# A nanobody against a Treponema DUF6922 protein

The starting design was a nanobody that sat against its target, a DUF6922 domain-containing protein from Treponema, using its CDR2 and CDR3 loops. All structures and outcomes here were computed, and binding was never measured.

Target sequence: MFFADYETHKKEQISQSILWEYDTKAPDWDWNIMSKIVVARVLEYGRPEDYYAMFQLYGGFERVKNIVVQIPHLSPKELNWSCLLFDLKKEDFLCCKRTLSRKLHLNC

Starting nanobody, numbered sequentially along the chain: QVQLVESGGGLVQAGGSLRLSCAASGRSISNYLMGWYRQAPGKQRELVAAIMSDGFTIYGDFVKGRFTISRGNAKNTVYLQMNSLSVEDTAVYYCAAAKRIYSLRSVLDDDSYSYWGQGTQVTVSS

The two are predicted to dock like this:
């Protein structure tokens, strides 16, 4: 399991540079409401410290895995990476079910 | 500049084991991302394993626990222990190095690696 030691990585924070269009310190920002966007950004642009911060923030590997499968859109690269990282198949992703239903083999 | 030389390839029976080595020269690889790729004839080159400077490891999905990447920084060498080999593992195995990557996902992109070895042939017979 990747990042199993995340509980010892308490100093890491999600880099503002991967959330460039958002003010994460604004009063109306909510990390839980925005979880799918944050997780998708970590998958696409994240460095190891962003992953540790993500697992701390959202409560571990299994909780983040559940968020990942519900992300509305993932590119083929993010999808393949997510499958490797979480030991998932493309059929487990909500976005891939929609793509297959529409007879499209494009991005999720 | 970093120069990479693979060794340890050869002919092995199915179910057997091999240990590949990648000796680096020119610079210390202790702070490099190191990886093993393989390419069979007529197929695209694919990630086998990668190890980051902090010891974080990533394996291709076909590895399924059979291979282990490790780093010997004192010997400036990276290893790939390959167990339970099958005919599908027959390929040329390449060592690769990257000084930095922009995202963790980039480990899967062979364009992320600036230095490549010449490859070592692994042939698995049934």
């Amino acid at each position: 399991m990747f990042f199993a030691d995340y509980e010892t990585h308490k100093k890491e924070q999600i880099s503002q540079s991967i959330l460039w269009e958002y003010d994460t310190k604004a009063p109306d920002w909510d990390w839980n409401i925005m979880s799918k966007i944050v997780v998708a950004r970590v998958l696409e642009y994240g460095r190891p410290e962003d992953y540790y911060a993500m697992f701390q923030l959202y409560g571990g590997f299994e909780r983040v895995k559940n968020i990942v499968v519900q992300i509305p859109h993932l590119s083929p690269k993010e999808l393949n990476w997510s499958c490797l990282l979480f030991d998932l198949k493309k059929e487990d992703f909500l976005c891939c079910k929609r793509t297959l239903s529409r007879k499209l083999h494009l991005n999720c | 500049q970093v120069q990479l030389v693979e060794s340890g390839g050869g002919l092995v029976q199915a179910g057997g084991s091999l240990r590949l080595s990648c000796a680096a020269s020119g610079r210390s690889i202790s702070n490099y991302l190191m990886g093993w790729y393989r390419q069979a004839p007529g197929k695209q080159r694919e990630l086998v394993a990668a190890i980051m400077s902090d010891g974080f490891t990533i394996y291709g999905d076909f590895v399924k626990g059979r291979f282990t990447i490790s780093r010997g920084n004192a010997k400036n060498t990276v290893y790939l222990q390959m167990n339970s080999l099958s005919v599908e593992d027959t390929a040329v195995y390449y060592c690769a190095a990257a000084k930095r990557i922009y995202s963790l996902r980039s480990v899967l992109d062979d364009d992320s690696y600036s230095y490549w070895g010449q490859g070592t042939q692994v042939t698995v017979s049934s």

In CDR2, Met52 rested on target Pro48, while Phe56 and Ile58 together covered the target's aromatic Phe2, Phe3 and Trp81. In CDR3, Leu104 lay against target Phe3, Tyr51 and Trp81, and Leu108 against Trp81 and Leu84. Binder Arg105 and Asp109 formed salt bridges with target Glu78 and Lys77, respectively.

## The charged helix and the aromatic patch

The first trial put asparagine in place of Arg105 and tryptophan in place of Asp109, and scored below the start. The variant could not be placed reliably, but removing the charges behind both salt bridges was a plausible cause.

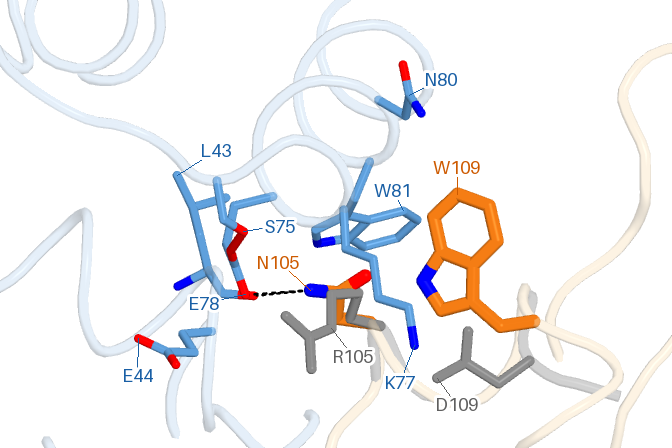
Asparagine at 105 and tryptophan at 109 near target Lys77 and Glu78, with old side chains gray, new ones orange and target residues blue. In every panel, a dashed line is a polar contact in that particular model; only those that persist from model to model count as bonds in the text.

Tryptophan in place of Tyr59 scored far above the start and became the current lead. The tyrosine had only grazed target Leu84, whereas the larger ring lay against Phe2, perhaps extending the aromatic contact.

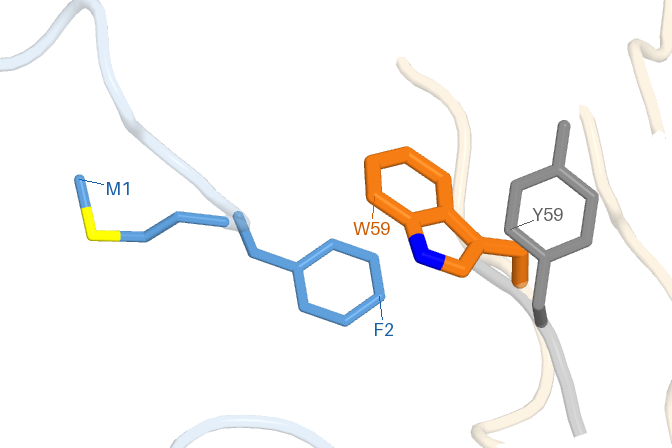
Tryptophan in place of Tyr59, beside target Met1 and Phe2.

Next came alanine in place of Tyr102, threonine in place of Leu104, lysine in place of Arg105 and isoleucine in place of Leu108, a set far inferior by the score. No trustworthy arrangement emerged. Three of the replaced residues had touched target Trp81, so packing there may have suffered.

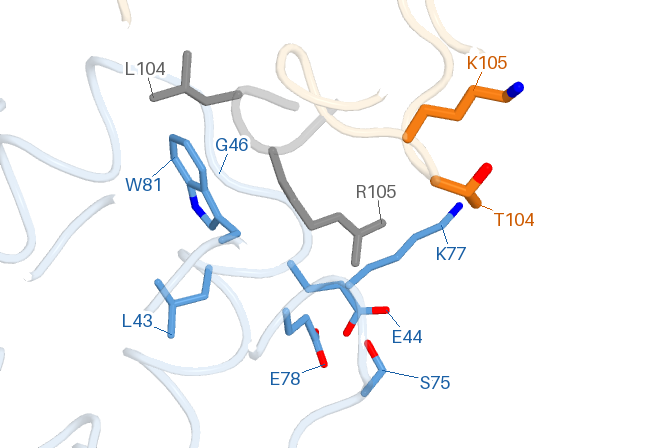
Threonine at 104 and lysine at 105, overlaid on the earlier pose near target Glu78 and Trp81.

Leucine in place of Phe56, with asparagine in place of Leu108, was expected to hurt greatly. In the current lead, Phe56 covered target Phe3 and Pro48, and Leu108 covered Trp81 and Leu84. The new contacts were uncertain, but a smaller side chain and a polar amide probably suited these oily surfaces less.

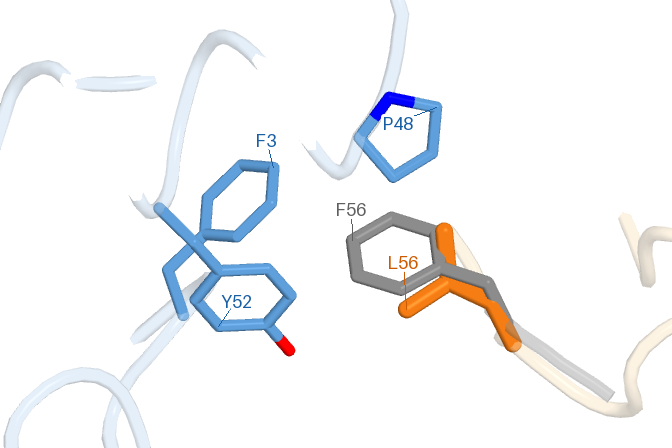
Leucine at 56, overlaid on the earlier pose near target Phe3 and Pro48.

Glycine in place of Arg105 scored below the current lead. Arginine had lain along target Lys77, Glu78 and Trp81; glycine merely brushed Tyr51, Lys77 and Trp81. Binder Leu104 gained target Pro48, but Asp109 lost its packing against Lys77, suggesting that the long arginine also supported a neighbour.

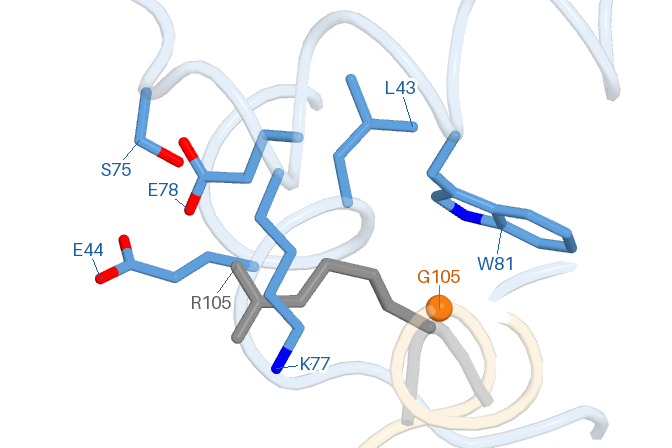
Glycine in place of Arg105, near target Lys77, Glu78 and Trp81.

With phenylalanine in place of Leu104 and lysine in place of Arg105, the design was far inferior by the score. Its position was unresolved. Hydrophobicity and charge were preserved, so shape around target Trp81 may have mattered too.

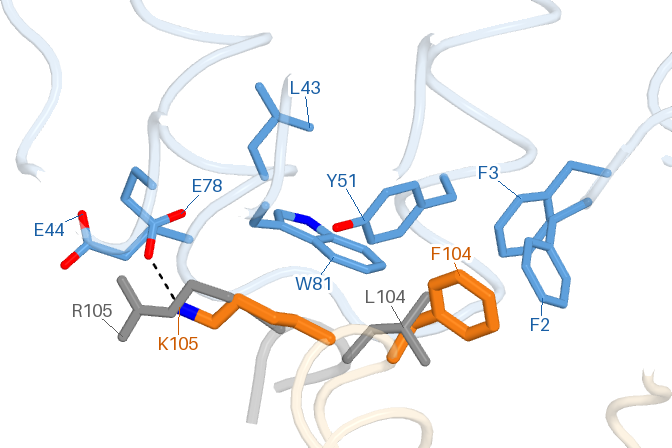
Phenylalanine at 104 and lysine at 105, near target Phe3, Tyr51 and Trp81.

Tyrosine in place of Phe56 scored far below the current lead. The ring kept target Pro48 but lost Phe3, and binder Asp109 no longer pressed against target Lys77. Burying a hydroxyl without a hydrogen-bond partner is costly, which might explain the shift.

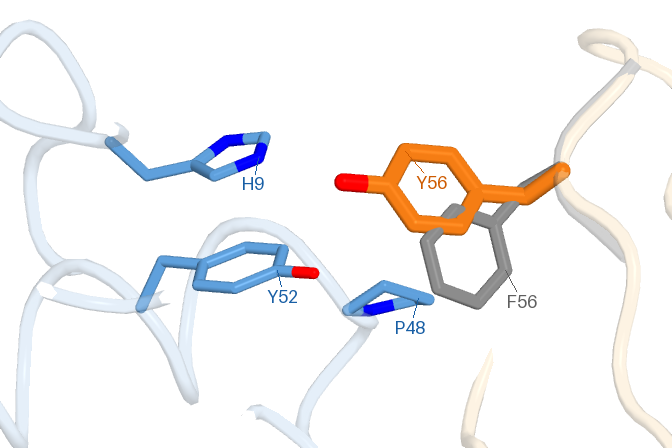
Tyrosine at 56 near target Pro48 and Tyr52, with the old binder overlaid on the new pose.

Tyrosine in place of Leu104 and valine in place of Leu108 were together expected to hurt badly. Both leucines had touched target Trp81. No dependable geometry showed whether the bulkier ring or the shorter valine was responsible.

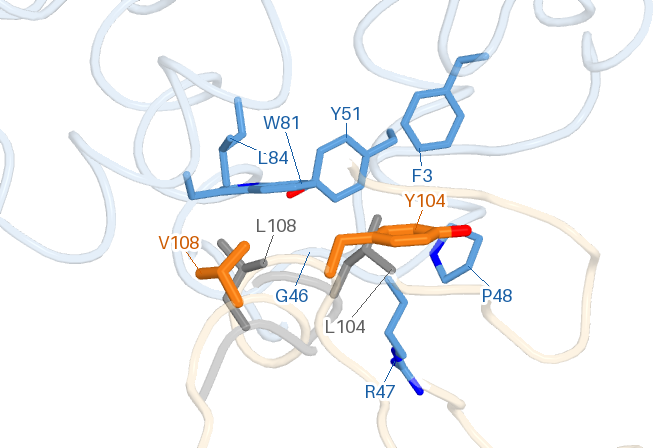
Tyrosine at 104 and valine at 108, near target Tyr51, Trp81 and Leu84.

## The target's Arg47 loop and the CDR2 flank

Arginine in place of Tyr102, with valine in place of Ser103, was superior by the score and became the current lead. Tyrosine had skimmed target Tyr45 and Arg47; arginine lay against Arg47 and formed a salt bridge with Glu49. Valine kept the contact with target Tyr45 but gave up serine's hydrogen bond to the Glu44 backbone. Binder Leu104 also gained target Pro48, while Ile101 lost its backbone hydrogen bond to Arg47. Neither edit could be credited alone.

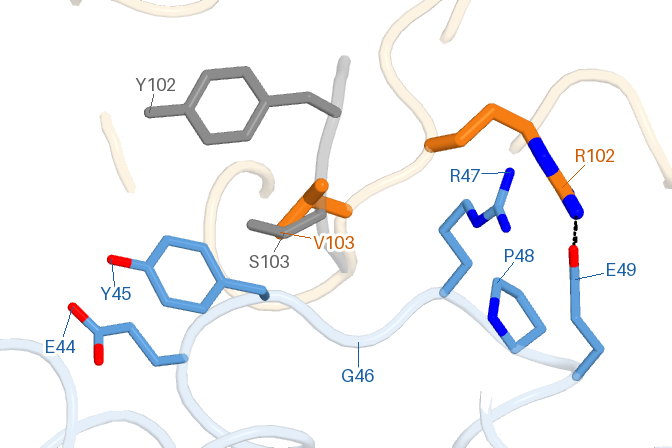
Arginine at 102 and valine at 103, near target Tyr45, Arg47 and Glu49.

The next trial put leucine in place of Asp54, isoleucine in place of Thr57, histidine in place of Ile58 and glutamate in place of Asp109. It scored far below the current lead and could not be positioned with confidence. Ile58 had touched target Phe2 and Trp81, and Asp109 had paired with Lys77, making those edits likelier causes than the two peripheral ones.

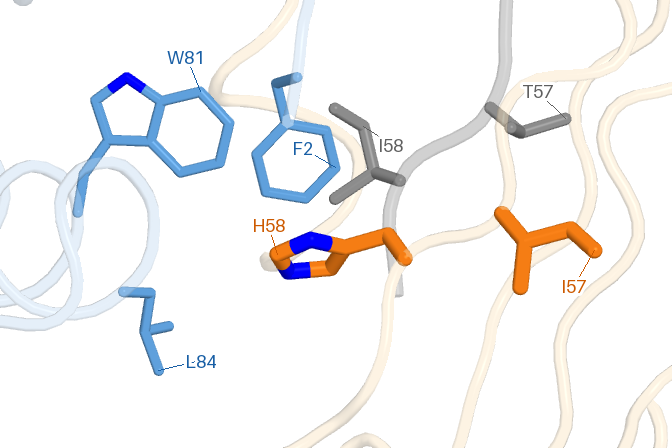
Isoleucine at 57 and histidine at 58, near target Phe2, Trp81 and Leu84.

Tyrosine in place of Trp59 was expected to hurt considerably. Packing against target Phe2 gave way to a glancing touch on Leu84. Binder Phe56 gained target Phe2 and Val107 gained Trp81, but Arg102 lost Arg47 and Glu49, and Leu104 lost Pro48. The CDR2 edit apparently altered how CDR3 sat.

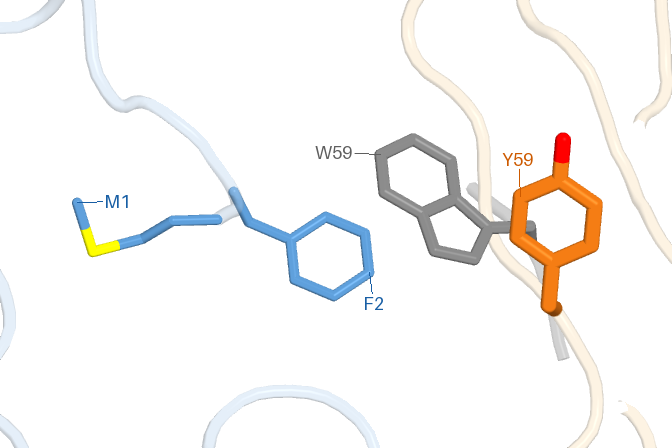
Tyrosine in place of Trp59, beside target Met1 and Phe2.

Leucine in place of Phe56 and proline in place of Arg105 made a variant far inferior by the score. Its placement was uncertain. The edits removed a ring from target Phe3 and a long side chain from Trp81, and proline may also have strained CDR3.

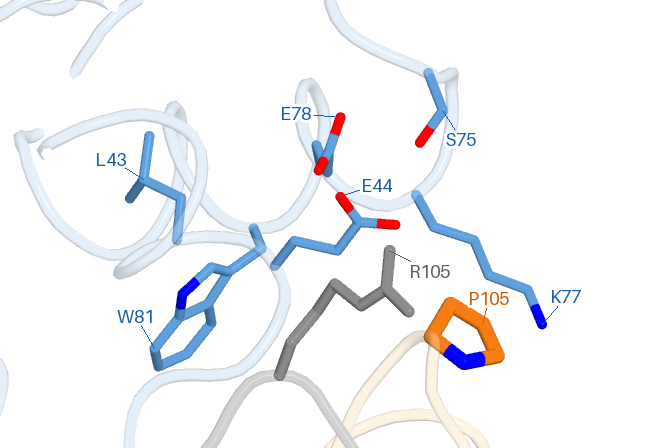
Proline at 105, overlaid on the earlier pose near target Lys77, Glu78 and Trp81.

Tyrosine in place of Trp59, with aspartate in place of Ser114, scored far below the current lead. Position 59 again lost target Phe2, Leu104 lost Pro48 and Leu108 lost Leu84. Neither residue at 114 made lasting contact, so the tyrosine was the likelier cause.

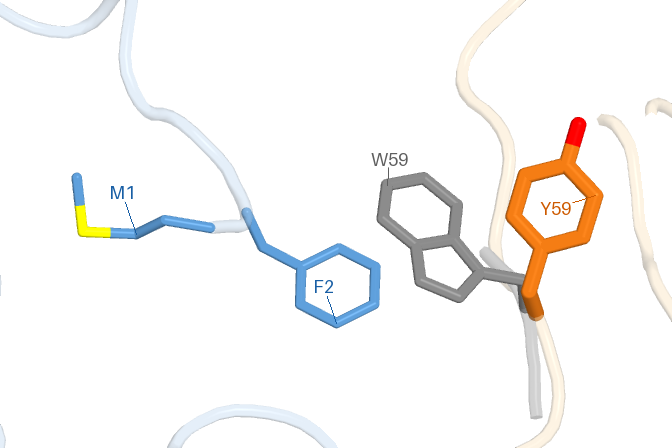
Tyrosine at 59, shown with target Met1 and Phe2.

Pairing tyrosine in place of Trp59 with isoleucine in place of Val107 was expected to hurt. Positions 59, 102 and 104 lost the same contacts as with tyrosine alone. Binder Phe56 gained target Phe2 and Trp81, and Ile58 gained Leu84, perhaps softening the loss, although position 107 itself had no stable contact.

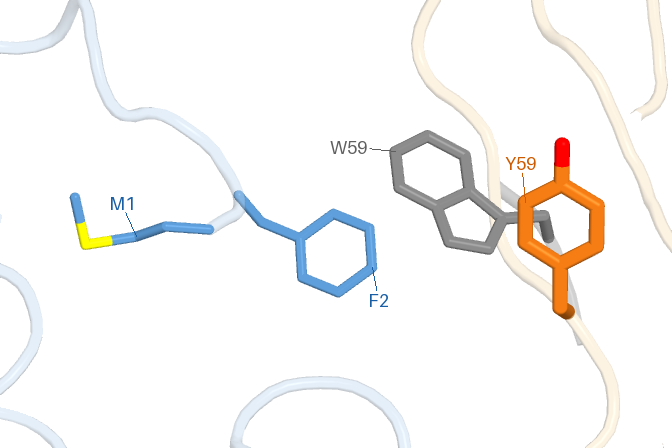
Target Met1 and Phe2, with tyrosine in place of binder Trp59.

## The hydrophobic centre and its rim

Tyrosine in place of Phe56, lysine in place of Arg102, threonine in place of Leu104 and alanine in place of Asp109 scored far below the current lead. No reliable complex was predicted. The edits altered two central hydrophobic residues and the partners of target Glu49 and Lys77, so their effects were inseparable.

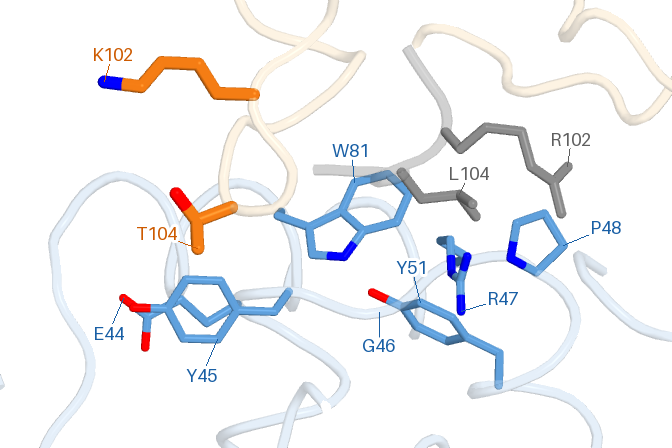
Lysine at 102 and threonine at 104, overlaid on the earlier pose near target Arg47, Tyr51 and Trp81.

Methionine in place of Leu104, with phenylalanine in place of Arg105, was far inferior by the score. The new contacts were unresolved. Flexible methionine may have fitted the target's aromatic rings poorly, and phenylalanine offered no charge to Glu78.

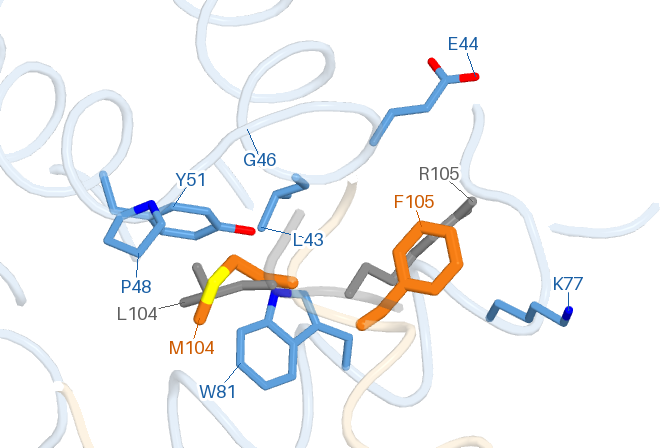
Methionine at 104 and phenylalanine at 105, near target Tyr51, Lys77 and Trp81.

Leucine in place of Met52 and tyrosine in place of Trp59 were expected to hurt greatly. The shorter leucine no longer held target Pro48, and tyrosine left Phe2. Binder Arg102 again lost target Arg47 and Glu49, and Leu104 lost Pro48.

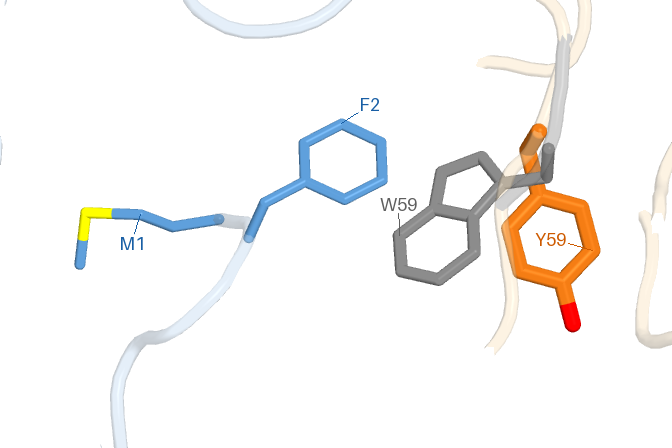
Tyrosine at binder position 59, near target Met1 and Phe2.

Another trial combined serine in place of Asp54, tyrosine in place of Trp59, lysine in place of Arg102 and isoleucine in place of Val107. It scored above the current lead and replaced it. The contacts did not explain why. Serine lost a faint touch on target Pro48, tyrosine left Phe2, and lysine only skimmed Gly46, Arg47 and Pro48, without the Glu49 salt bridge. Binder Phe56 gained target Phe2, but Leu104 lost Pro48 and Arg105 neared the like charge of Lys77. Since the edits at 59 and 107 had scored lower as a pair, serine, lysine or both apparently made the difference.

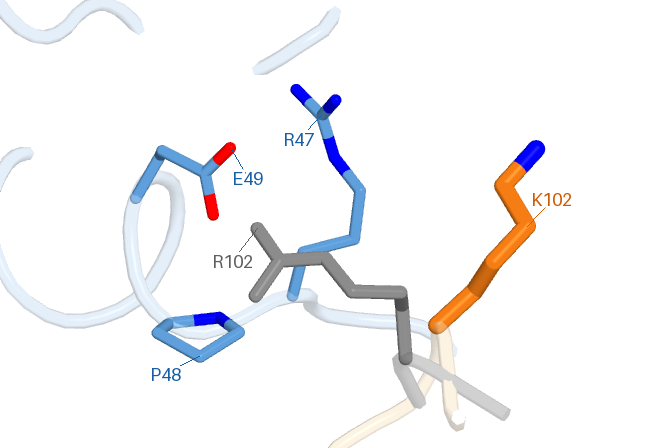
Lysine in place of Arg102, near target Arg47, Pro48 and Glu49.

Tyrosine in place of Phe56, threonine in place of Val103, aspartate in place of Leu104 and tyrosine in place of Arg105 were far inferior by the score. The variant found no convincing position. All the replaced residues had touched target aromatics, and aspartate's charge among Phe3, Tyr51 and Trp81 was plausibly costly.

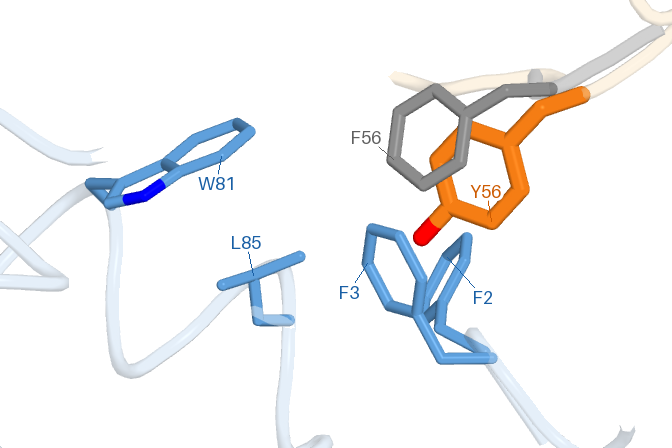
Tyrosine at 56, overlaid on the earlier pose near target Phe2, Phe3 and Trp81.

## The interface as a whole

The best design scored far above the start and had a confidently predicted interface. It differed from the start by Ser54, Lys102, Val103 and Ile107.

Final sequence: QVQLVESGGGLVQAGGSLRLSCAASGRSISNYLMGWYRQAPGKQRELVAAIMSSGFTIYGDFVKGRFTISRGNAKNTVYLQMNSLSVEDTAVYYCAAAKRIKVLRSILDDDSYSYWGQGTQVTVSS

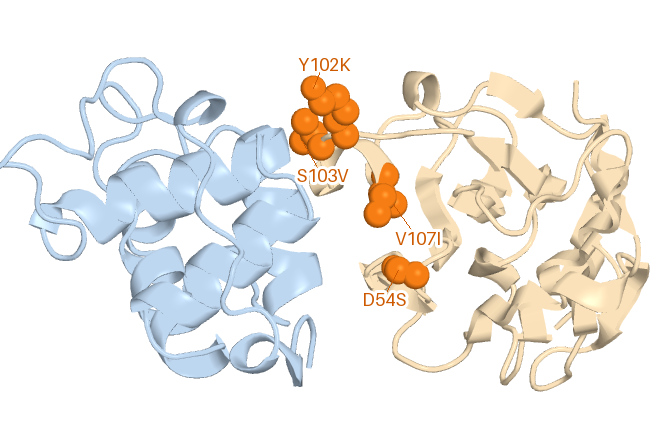
The final complex, with the target pale blue, the binder pale orange and side chains differing from the start as orange spheres.

The predictions favored hydrophobic cover for the target's aromatic surface: binder Phe56 and Ile58 around target Phe2 and Trp81, Leu108 on Trp81 and Leu84, and Leu104 among Phe3, Tyr51 and Trp81, its backbone hydrogen-bonded to that of Gly46. They also favored a long arginine at 105 along target Lys77, Glu78 and Trp81. At the rim, the best designs carried a positive residue at 102 and valine at 103 against target Tyr45. Tryptophan at 59 was preferred in direct comparisons, although the best design did without it.

The clearest things to avoid were a hydroxyl on the ring at 56 and loss of the side chain at 105. Every variant replacing Leu104 or Leu108 also scored far lower, though always with other edits present, so the predictions favored keeping both leucines and varying the rim.